Client: The nanobody I am looking at covers a mostly helical surface, plus part of the C-terminal tail, of an MmcQ/YjbR family DNA-binding protein from Iodobacter.

The target: MDIEATKNYCRSLAGASEKVFAAPANIHVFYVGDKQFAWFKTSQPEQGRLSIRSAAERFLELTDQEGIKPARYMQRFHWISISDLTSKESGFIRMLIDESYQKAFSNLTKKTQKNIKPVNS

The starting binder: QVQLQESGGGLVQAGGSLRLSCAASERILSLNYMGWFRQGPGKEREFAAAINGFVGSAYYADSVKGRFTISRDNDKNTVYLQMNSLKPDDTAVYYCAAAKGLPIYKGFTPSGMNYWGQGTQVTVSS

Co-folded model of the target and the binder:
Amino acid sequence: MDIEATKNYCRSLAGASEKVFAAPANIHVFYVGDKQFAWFKTSQPEQGRLSIRSAAERFLELTDQEGIKPARYMQRFHWISISDLTSKESGFIRMLIDESYQKAFSNLTKKTQKNIKPVNS
Amino acid sequence: QVQLQESGGGLVQAGGSLRLSCAASERILSLNYMGWFRQGPGKEREFAAAINGFVGSAYYADSVKGRFTISRDNDKNTVYLQMNSLKPDDTAVYYCAAAKGLPIYKGFTPSGMNYWGQGTQVTVSS
């Protein structure tokens, strides 16, 4: 999936916001409420590498695939990193982002959840 | 147990349109995916379209992209399949299906679905 198209998809999700962190972090982060659901590396090497949440029961299966690894420092939280988005089918990438967003949303307070998603779009 | 009920099948001429509905006995927000598989005469059941119940993202088989549109109405616990520009090859029994987990990687397969409807016949005449 194209990296800019992937960012646009993240941006389209209900209640999504974003922030760019310059050096030394060099990441572009997407949030739902106060919970992060996607990171894009903004620097080399691996500029555009996507990191997202995964379900604990899916983590080993996902990280067994070529180009998908545990996210650095976040593996105990079952975050994964995808180093080459353009090599992956776009439906697959959107599916993984949807699951990450849904997991992040489930970690919000009930009040915040209702404010973001009182009725599905 | 999730119960799924299809409606809207029938006979239509080539180039015509039909809209299928699938009502669920649970809130579709609690189902990770809902959609349709189809089985033509002498063929295996194959994926047609699905929607993520929570986010609303749509997924299509290549054979239906641009002609079929899947949508949802959370208040009615219903998903819809708008089928346009129908061809005789679209003739099949259309089964509503739902999954509570992530589908198998490489797409939607029948074995990845947890619940099935009874099917509705769609017949496209030339």
């Amino acid at each position: 999936m194209d990296i800019e198209a992937t960012k646009n998809y993240c941006r389209s999700l209900a209640g999504a916001s974003e922030k760019v962190f310059a050096a030394p972090a060099n990441i572009h982060v997407f949030y739902v409420g106060d919970k992060q659901f996607a990171w894009f590396k903004t620097s080399q090497p691996e500029q555009g590498r996507l990191s997202i949440r995964s379900a604990a029961e899916r983590f080993l299966e996902l990280t067994d695939q070529e180009g998908i690894k545990p996210a650095r420092y976040m593996q105990r939280f079952h975050w994964i990193s995808i180093s080459d988005l353009t090599s992956k089918e776009s439906g697959f990438i959107r599916m993984l982002i949807d699951e990450s967003y849904q997991k992040a949303f489930s970690n919000l307070t009930k009040k915040t959840q209702k404010n973001i998603k009182p009725v599905n779009s | 147990q999730v119960q799924l009920q299809e409606s809207g099948g029938g006979l239509v001429q080539a180039g015509g349109s039909l809209r299928l509905s699938c009502a669920a006995s649970e809130r579709i927000l609690s189902l990770n995916y809902m959609g349709w598989f189809r089985q033509g005469p002498g063929k295996e059941r194959e994926f047609a379209a699905a929607i993520n119940g929570f986010v609303g993202s749509a997924y299509y088989a290549d054979s239906v992209k641009g002609r079929f549109t899947i949508s949802r109405d959370n208040d009615k616990n219903t998903v819809y399949l708008q089928m346009n520009s129908l061809k005789p090859d679209d003739t099949a029994v259309y089964y509503c299906a739902a999954a509570k987990g992530l589908p198998i990687y490489k797409g939607f397969t029948p074995s990845g679905m947890n619940y099935w409807g009874q099917g509705t016949q769609v017949t496209v005449s030339s």

Consultant: Every structure and change in binding we discuss is computed, not measured. Numbering is sequential along each chain, with no antibody scheme. Each candidate is built on and compared with the best design so far, the parent sequence.

Client: Binder S57, in CDR2, hydrogen-bonds to target Y9 and D98. Is S57M better, worse or the same for binding?

Consultant: Far worse in the prediction, with no reliable binding pose. Methionine lacks the hydroxyl and is probably too long for this spot.

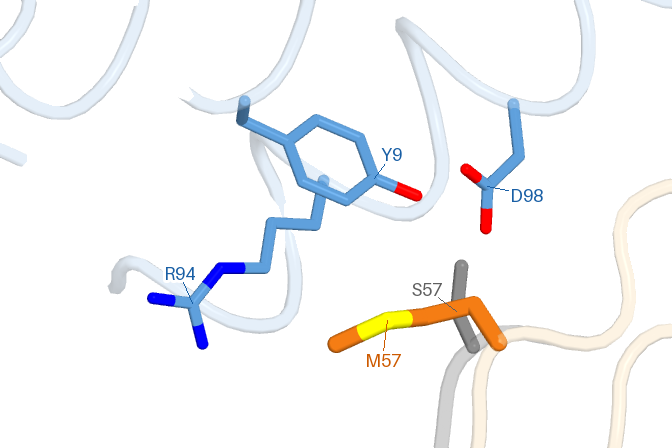
S57M near target Y9, R94 and D98, with the old side chain gray, the new one orange and target residues blue. The close-ups each come from a single predicted structure, whose polar contacts are dashed; a bond that most other predictions lack is treated as absent in the text.

Client: Nearby, binder V55 rests against target D98 and Y101. Before I order V55Y, does it hurt binding?

Consultant: Yes, predicted binding suffers badly, and the binder cannot be placed with confidence. A site that accepts valine may have no room for a ring.

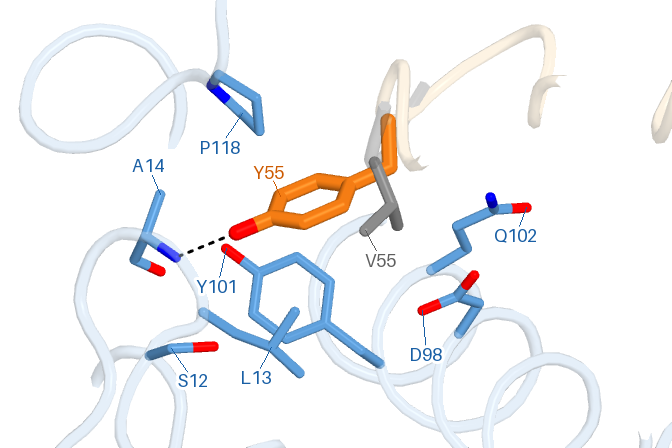
V55Y among target residues including L13, D98 and Y101.

Client: Binder L29, in CDR1, grazes target N120. State whether L29Y is favorable or unfavorable.

Consultant: Neither; it is predicted to be neutral. Tyrosine leans on target P118, but this peripheral contact seems to add little. We keep leucine.

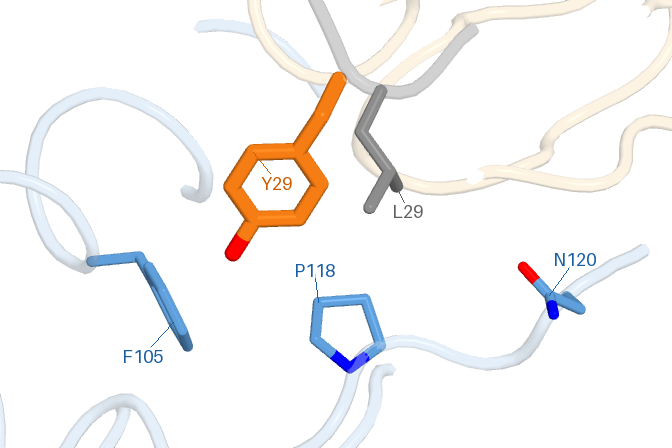
L29Y with target F105, P118 and N120.

Client: Back to binder S57 and its bonds to target Y9 and D98. True or false: S57R would favor binding.

Consultant: False; it is expected to disfavor binding strongly, and no credible complex emerges. Arginine could in principle pair with D98, but its bulk probably prevents that.

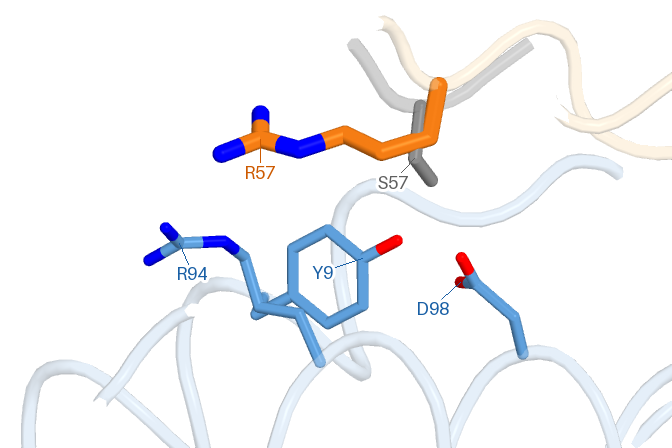
S57R with target Y9, R94 and D98.

Client: Binder N32, in CDR1, only brushes target Q102. How does N32G compare with the parent sequence?

Consultant: About the same, as modelled, so it is not kept. Glycine makes no lasting contact, and the asparagine apparently contributes little.

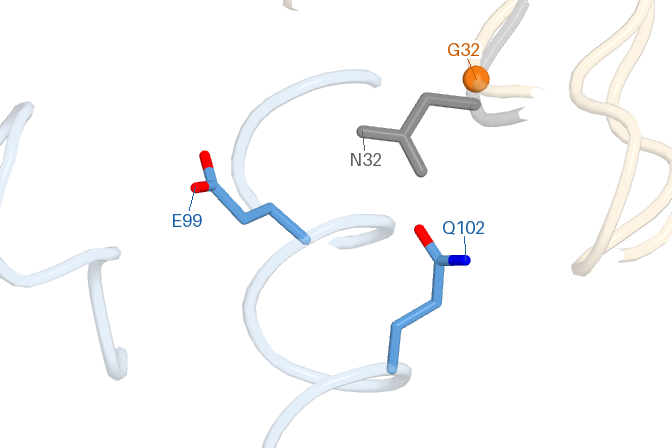
N32G with target E99 and Q102.

Client: Take V55T+Y59H+G101K+Y105F. In CDR2, V55 touches target D98 and Y101, while Y59 lies on target G91, R94 and M95 and hydrogen-bonds to D98. In CDR3, G101 has no steady partner, and Y105 meets target R58, E61, L62 and F92. Does the set hurt binding?

Consultant: No, it is predicted to help, and it becomes the parent sequence. Binder T55 keeps valine's contacts, adds target L13 and hydrogen-bonds to D98. Binder H59 keeps the packing but loses the D98 bond. Binder K101 forms a salt bridge with target E57, and binder F105 touches target E61, L62, Q65 and F92. Elsewhere, binder S57 trades its bond to target D98 for one to R94, and binder N74 gains a backbone bond with target N120. The valine-sized polar threonine and the charge pair are plausible contributors, but no edit is isolated.

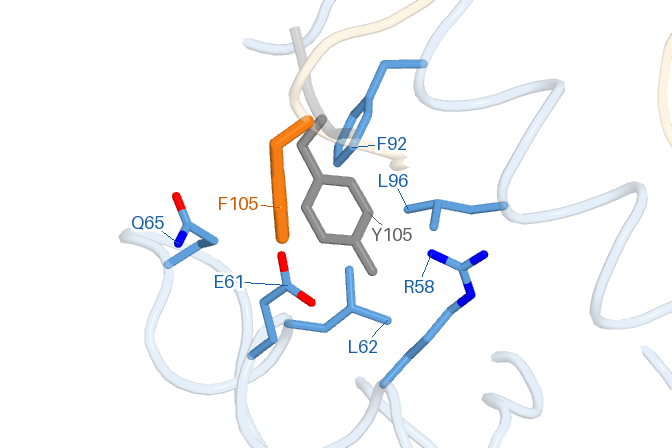
Y105F with target R58, E61, L62, Q65, F92 and L96.

Client: Binder K101 now pairs with target E57, I104 touches target R58, F92 and L96, F105 covers the patch around target L62, and T109 has no steady contact. State whether K101P+I104T+F105P+T109R is favorable.

Consultant: It looks neutral in the prediction and is not carried forward. The salt bridge goes, binder T104 only skims target R58 and M95, binder P105 meets target R58 and F92, and binder R109 stays free. The contacts do not explain why these losses cost so little.

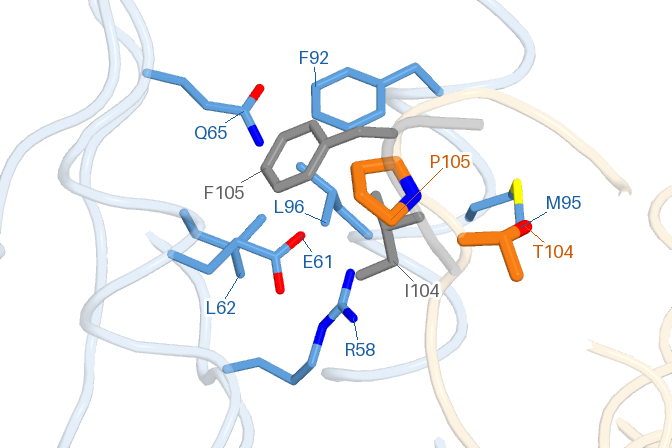
F105P and I104T with target residues including R58, L62, F92 and M95.

Client: Binder L29 has no steady target contact in this parent sequence. True or false: L29S would favor binding.

Consultant: True, by the prediction, and the edit joins the parent sequence. Serine makes no steady contact either. Binder F54 gains packing against target K117, while binder N74 loses its backbone bond with target N120. The benefit may be indirect; its cause is unclear.

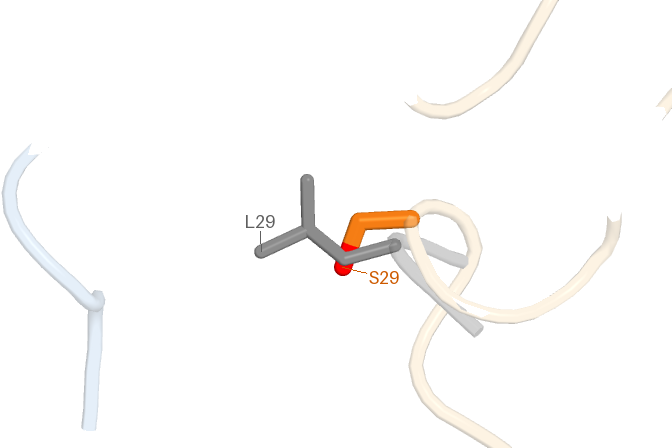
L29S, with no target residue close enough to be drawn.

Client: Binder T55 sits against target L13, D98 and Y101 and hydrogen-bonds to D98. Is T55Q better, worse or the same?

Consultant: Predicted binding is far worse. Glutamine keeps the D98 bond and the Y101 contact but loses the packing with L13 and D98. The pose shifts, and binder F54, S57 and H59 each lose a contact. A hydrogen bond seems insufficient without a compact shape.

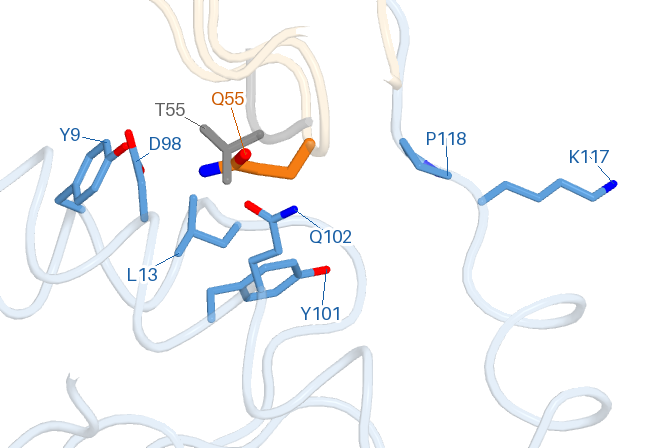
T55Q with target residues including L13, D98 and Y101.

Client: Binder F54 lies against target Y101, Q102, F105 and K117, with a backbone bond to K117. Before F54I goes on the order sheet, does it hurt?

Consultant: Yes, modelled binding suffers severely, leaving no trustworthy pose. Isoleucine is hydrophobic too, but probably cannot span these residues as a flat ring does.

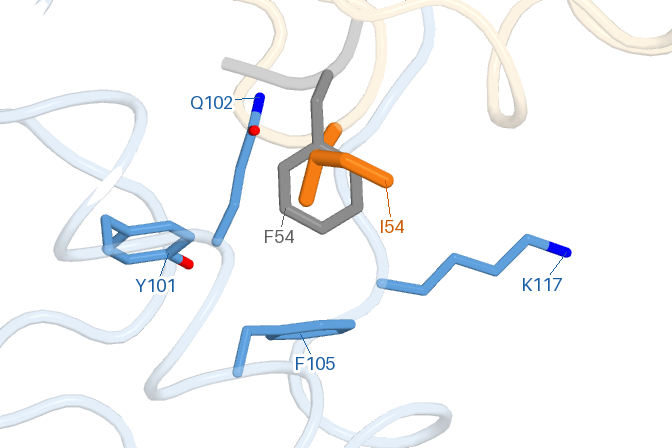
F54I with target Y101, Q102, F105 and K117.

Client: Binder Y33 touches target M95 and bonds to D98; binder N52 touches target D98 and bonds to Q102. Binder L102 meets target M95 and has a backbone bond to R58, and binder I104 contacts target R58, L62, F92 and L96. Is Y33A+N52Q+L102W+I104D favorable or unfavorable?

Consultant: Strongly unfavorable in the prediction, with no dependable pose. Aspartate on a largely hydrophobic patch is one suspect, but any of these edits could contribute.

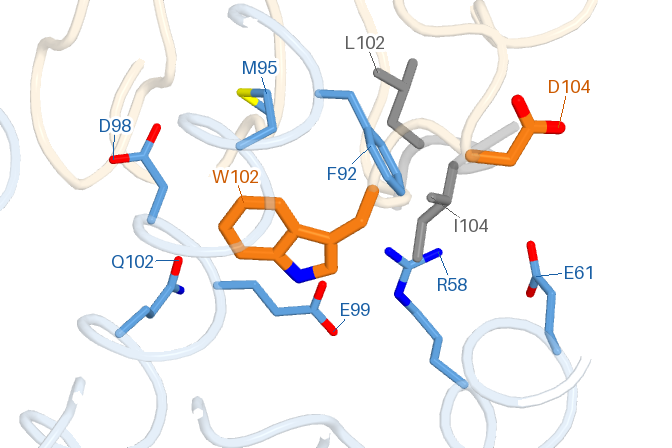
L102W and I104D with target residues including R58, F92 and M95.

Client: Y33W+K101H+L102E+F105S also replaces binder Y33 and L102, both against target M95. It removes K101 from beside target E57 and R58, and F105 from target E61, L62 and Q65. True or false: it would favor binding.

Consultant: False; computed binding is far poorer, and the binder finds no convincing placement. Glutamate near target D98 and E99 may be repelled, and serine offers little packing, though the causes cannot be separated.

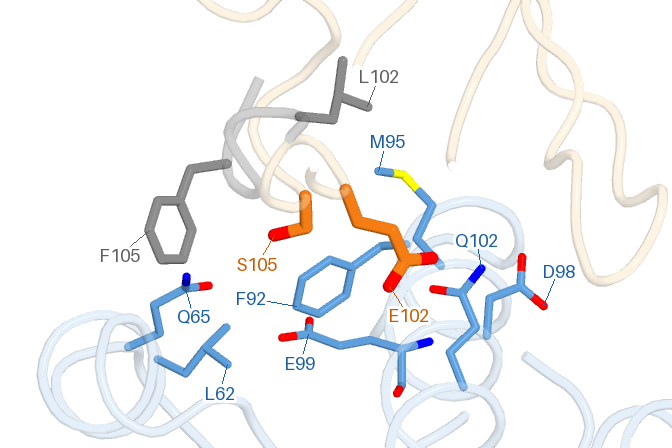
F105S and L102E with target residues including L62, M95, D98 and E99.

Client: Binder R27, in CDR1, lightly touches target V119 and N120. Is R27Y better, worse or the same?

Consultant: Predicted to be about the same, so arginine stays. Tyrosine finds no steady partner, suggesting this edge of the interface matters little.

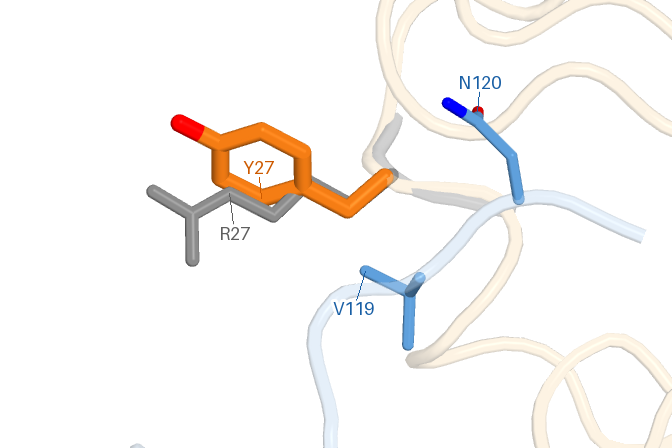
R27Y with target V119 and N120.

Client: Binder S57 now rests on target Y9 and hydrogen-bonds to Y9 and R94. Would S57V hurt binding?

Consultant: Yes, the predicted loss is large, and the pose becomes uncertain. Even modest, branched valine fares badly, like methionine and arginine, so the site probably needs serine's small size, its hydroxyl or both.

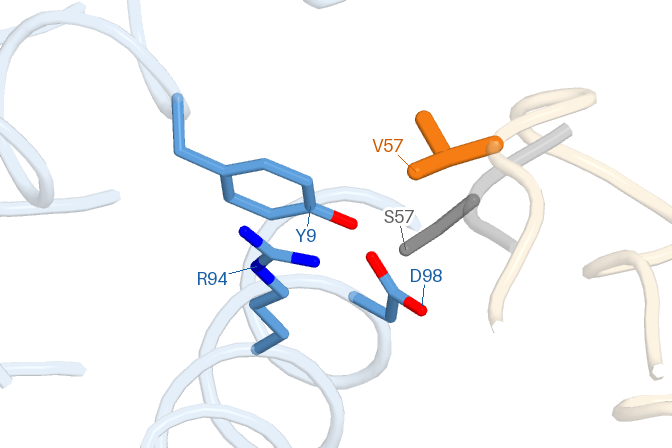
S57V with target Y9, R94 and D98.

Client: Binder Y33 and T55 both bond to target D98, binder H59 touches target G91 and M95, and binder F105 meets target E61, L62 and Q65. State whether Y33H+T55P+H59M+F105V is favorable.

Consultant: Very unfavorable, as modelled, with no reliable complex. Proline removes threonine's hydroxyl and may distort CDR2, but the other edits could share the blame.

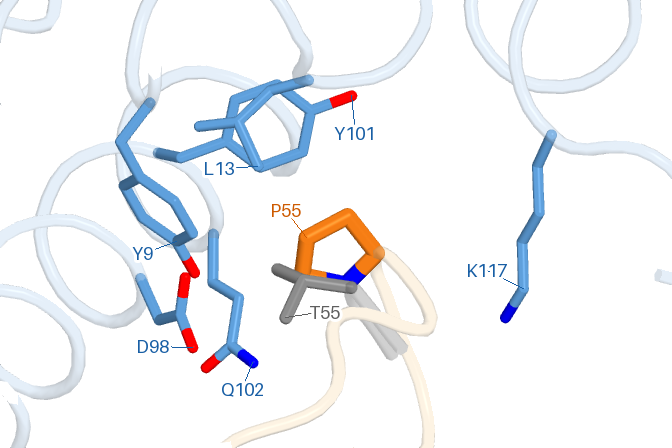
T55P with target residues including L13, D98 and Y101.

Client: T55I+H59Y+K101R+I104L changes binder T55 at target L13, D98 and Y101, H59 at target G91 and M95, K101 at target E57 and R58, and I104 at target R58, L62, F92 and L96. True or false: it would favor binding.

Consultant: False; expected binding is far worse. Binder I55 loses target L13 and the D98 bond, and binder L104 loses target L96. Binder R101 keeps the salt bridge. Binder Y59 and S57 regain bonds to target D98, though S57 loses its bond to R94. Position 55 is a reasonable suspect given its sensitivity to larger residues, but this candidate does not isolate it.

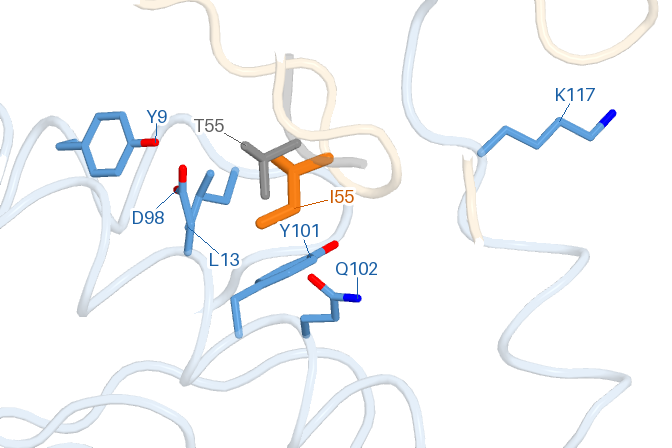
T55I with target residues including Y9, L13, D98 and Y101.

Client: Binder L102 touches target M95 and makes a backbone bond to R58. Is L102P better, worse or the same?

Consultant: Better in the prediction, so it enters the parent sequence. Proline packs against target R58 in place of that bond. Binder P103 and I104 now reach target M95, and binder F105 reaches R58. Binder Y33 leaves M95, and binder K101 no longer packs against target E57 or sits near the like charge of R58. Proline may stiffen CDR3 in a shape that fits these helices.

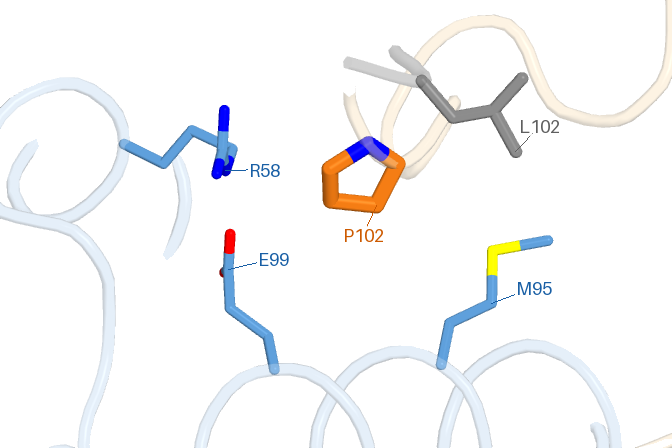
L102P with target R58, M95 and E99.

Client: Binder A58, in CDR2, has a backbone bond to target R94. Before I order A58Q, does it hurt?

Consultant: No, it is predicted to be essentially neutral, and alanine stays. The bond persists, probably because it does not depend on the binder's side chain.

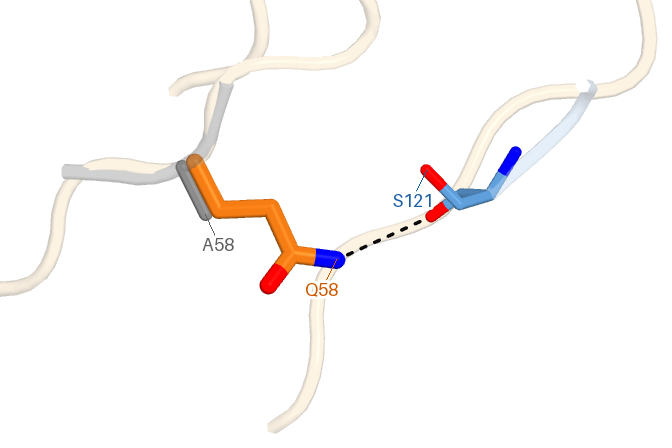
A58Q with target S121.

Client: Which design comes out best overall?

Consultant: The one carrying L29S+V55T+Y59H+G101K+L102P+Y105F. Its predicted binding is far better than that of the starting binder, and its interface is modelled with confidence.

Its sequence: QVQLQESGGGLVQAGGSLRLSCAASERISSLNYMGWFRQGPGKEREFAAAINGFTGSAHYADSVKGRFTISRDNDKNTVYLQMNSLKPDDTAVYYCAAAKKPPIFKGFTPSGMNYWGQGTQVTVSS

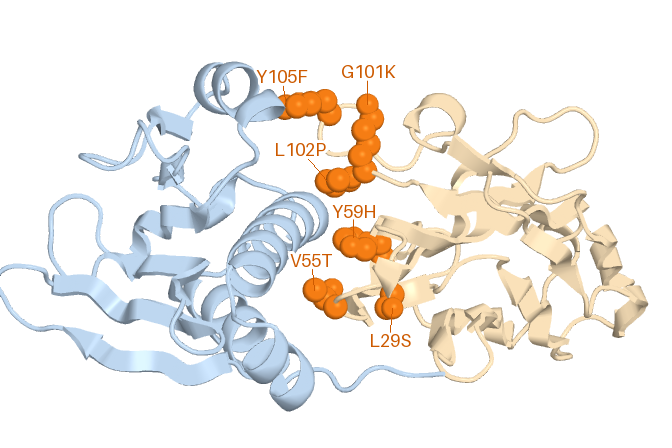
The whole final complex, with the target pale blue, the binder pale orange and side chains that differ from the start as orange spheres.

Client: What does this target want from a binder?

Consultant: The predictions favor a closely fitted CDR2. That means an aromatic ring at 54 against target Y101, Q102, F105 and K117, a compact threonine at 55 bonding to target D98, and serine at 57 bonding to target Y9 and R94. Binder N52 adds bonds to target D98 and Q102, and binder H59 covers target G91 and R94.

In CDR3, they favor proline at 102 against target R58, with hydrophobic P103, I104, F105 and F108 over the patch formed by target L62, F92, M95 and L96. The case for specific residues at 104 and 105 is weaker, since one candidate changes both at little predicted cost. Serine is preferred to leucine at binder 29, for unclear reasons, while the edits at 27, 32 and 58 make little difference.

The predictions argue against losing the ring at 54, enlarging 55, or replacing serine at 57 with something bulkier. Acidic residues at 102 or 104 also look risky, though that evidence comes only from combined edits.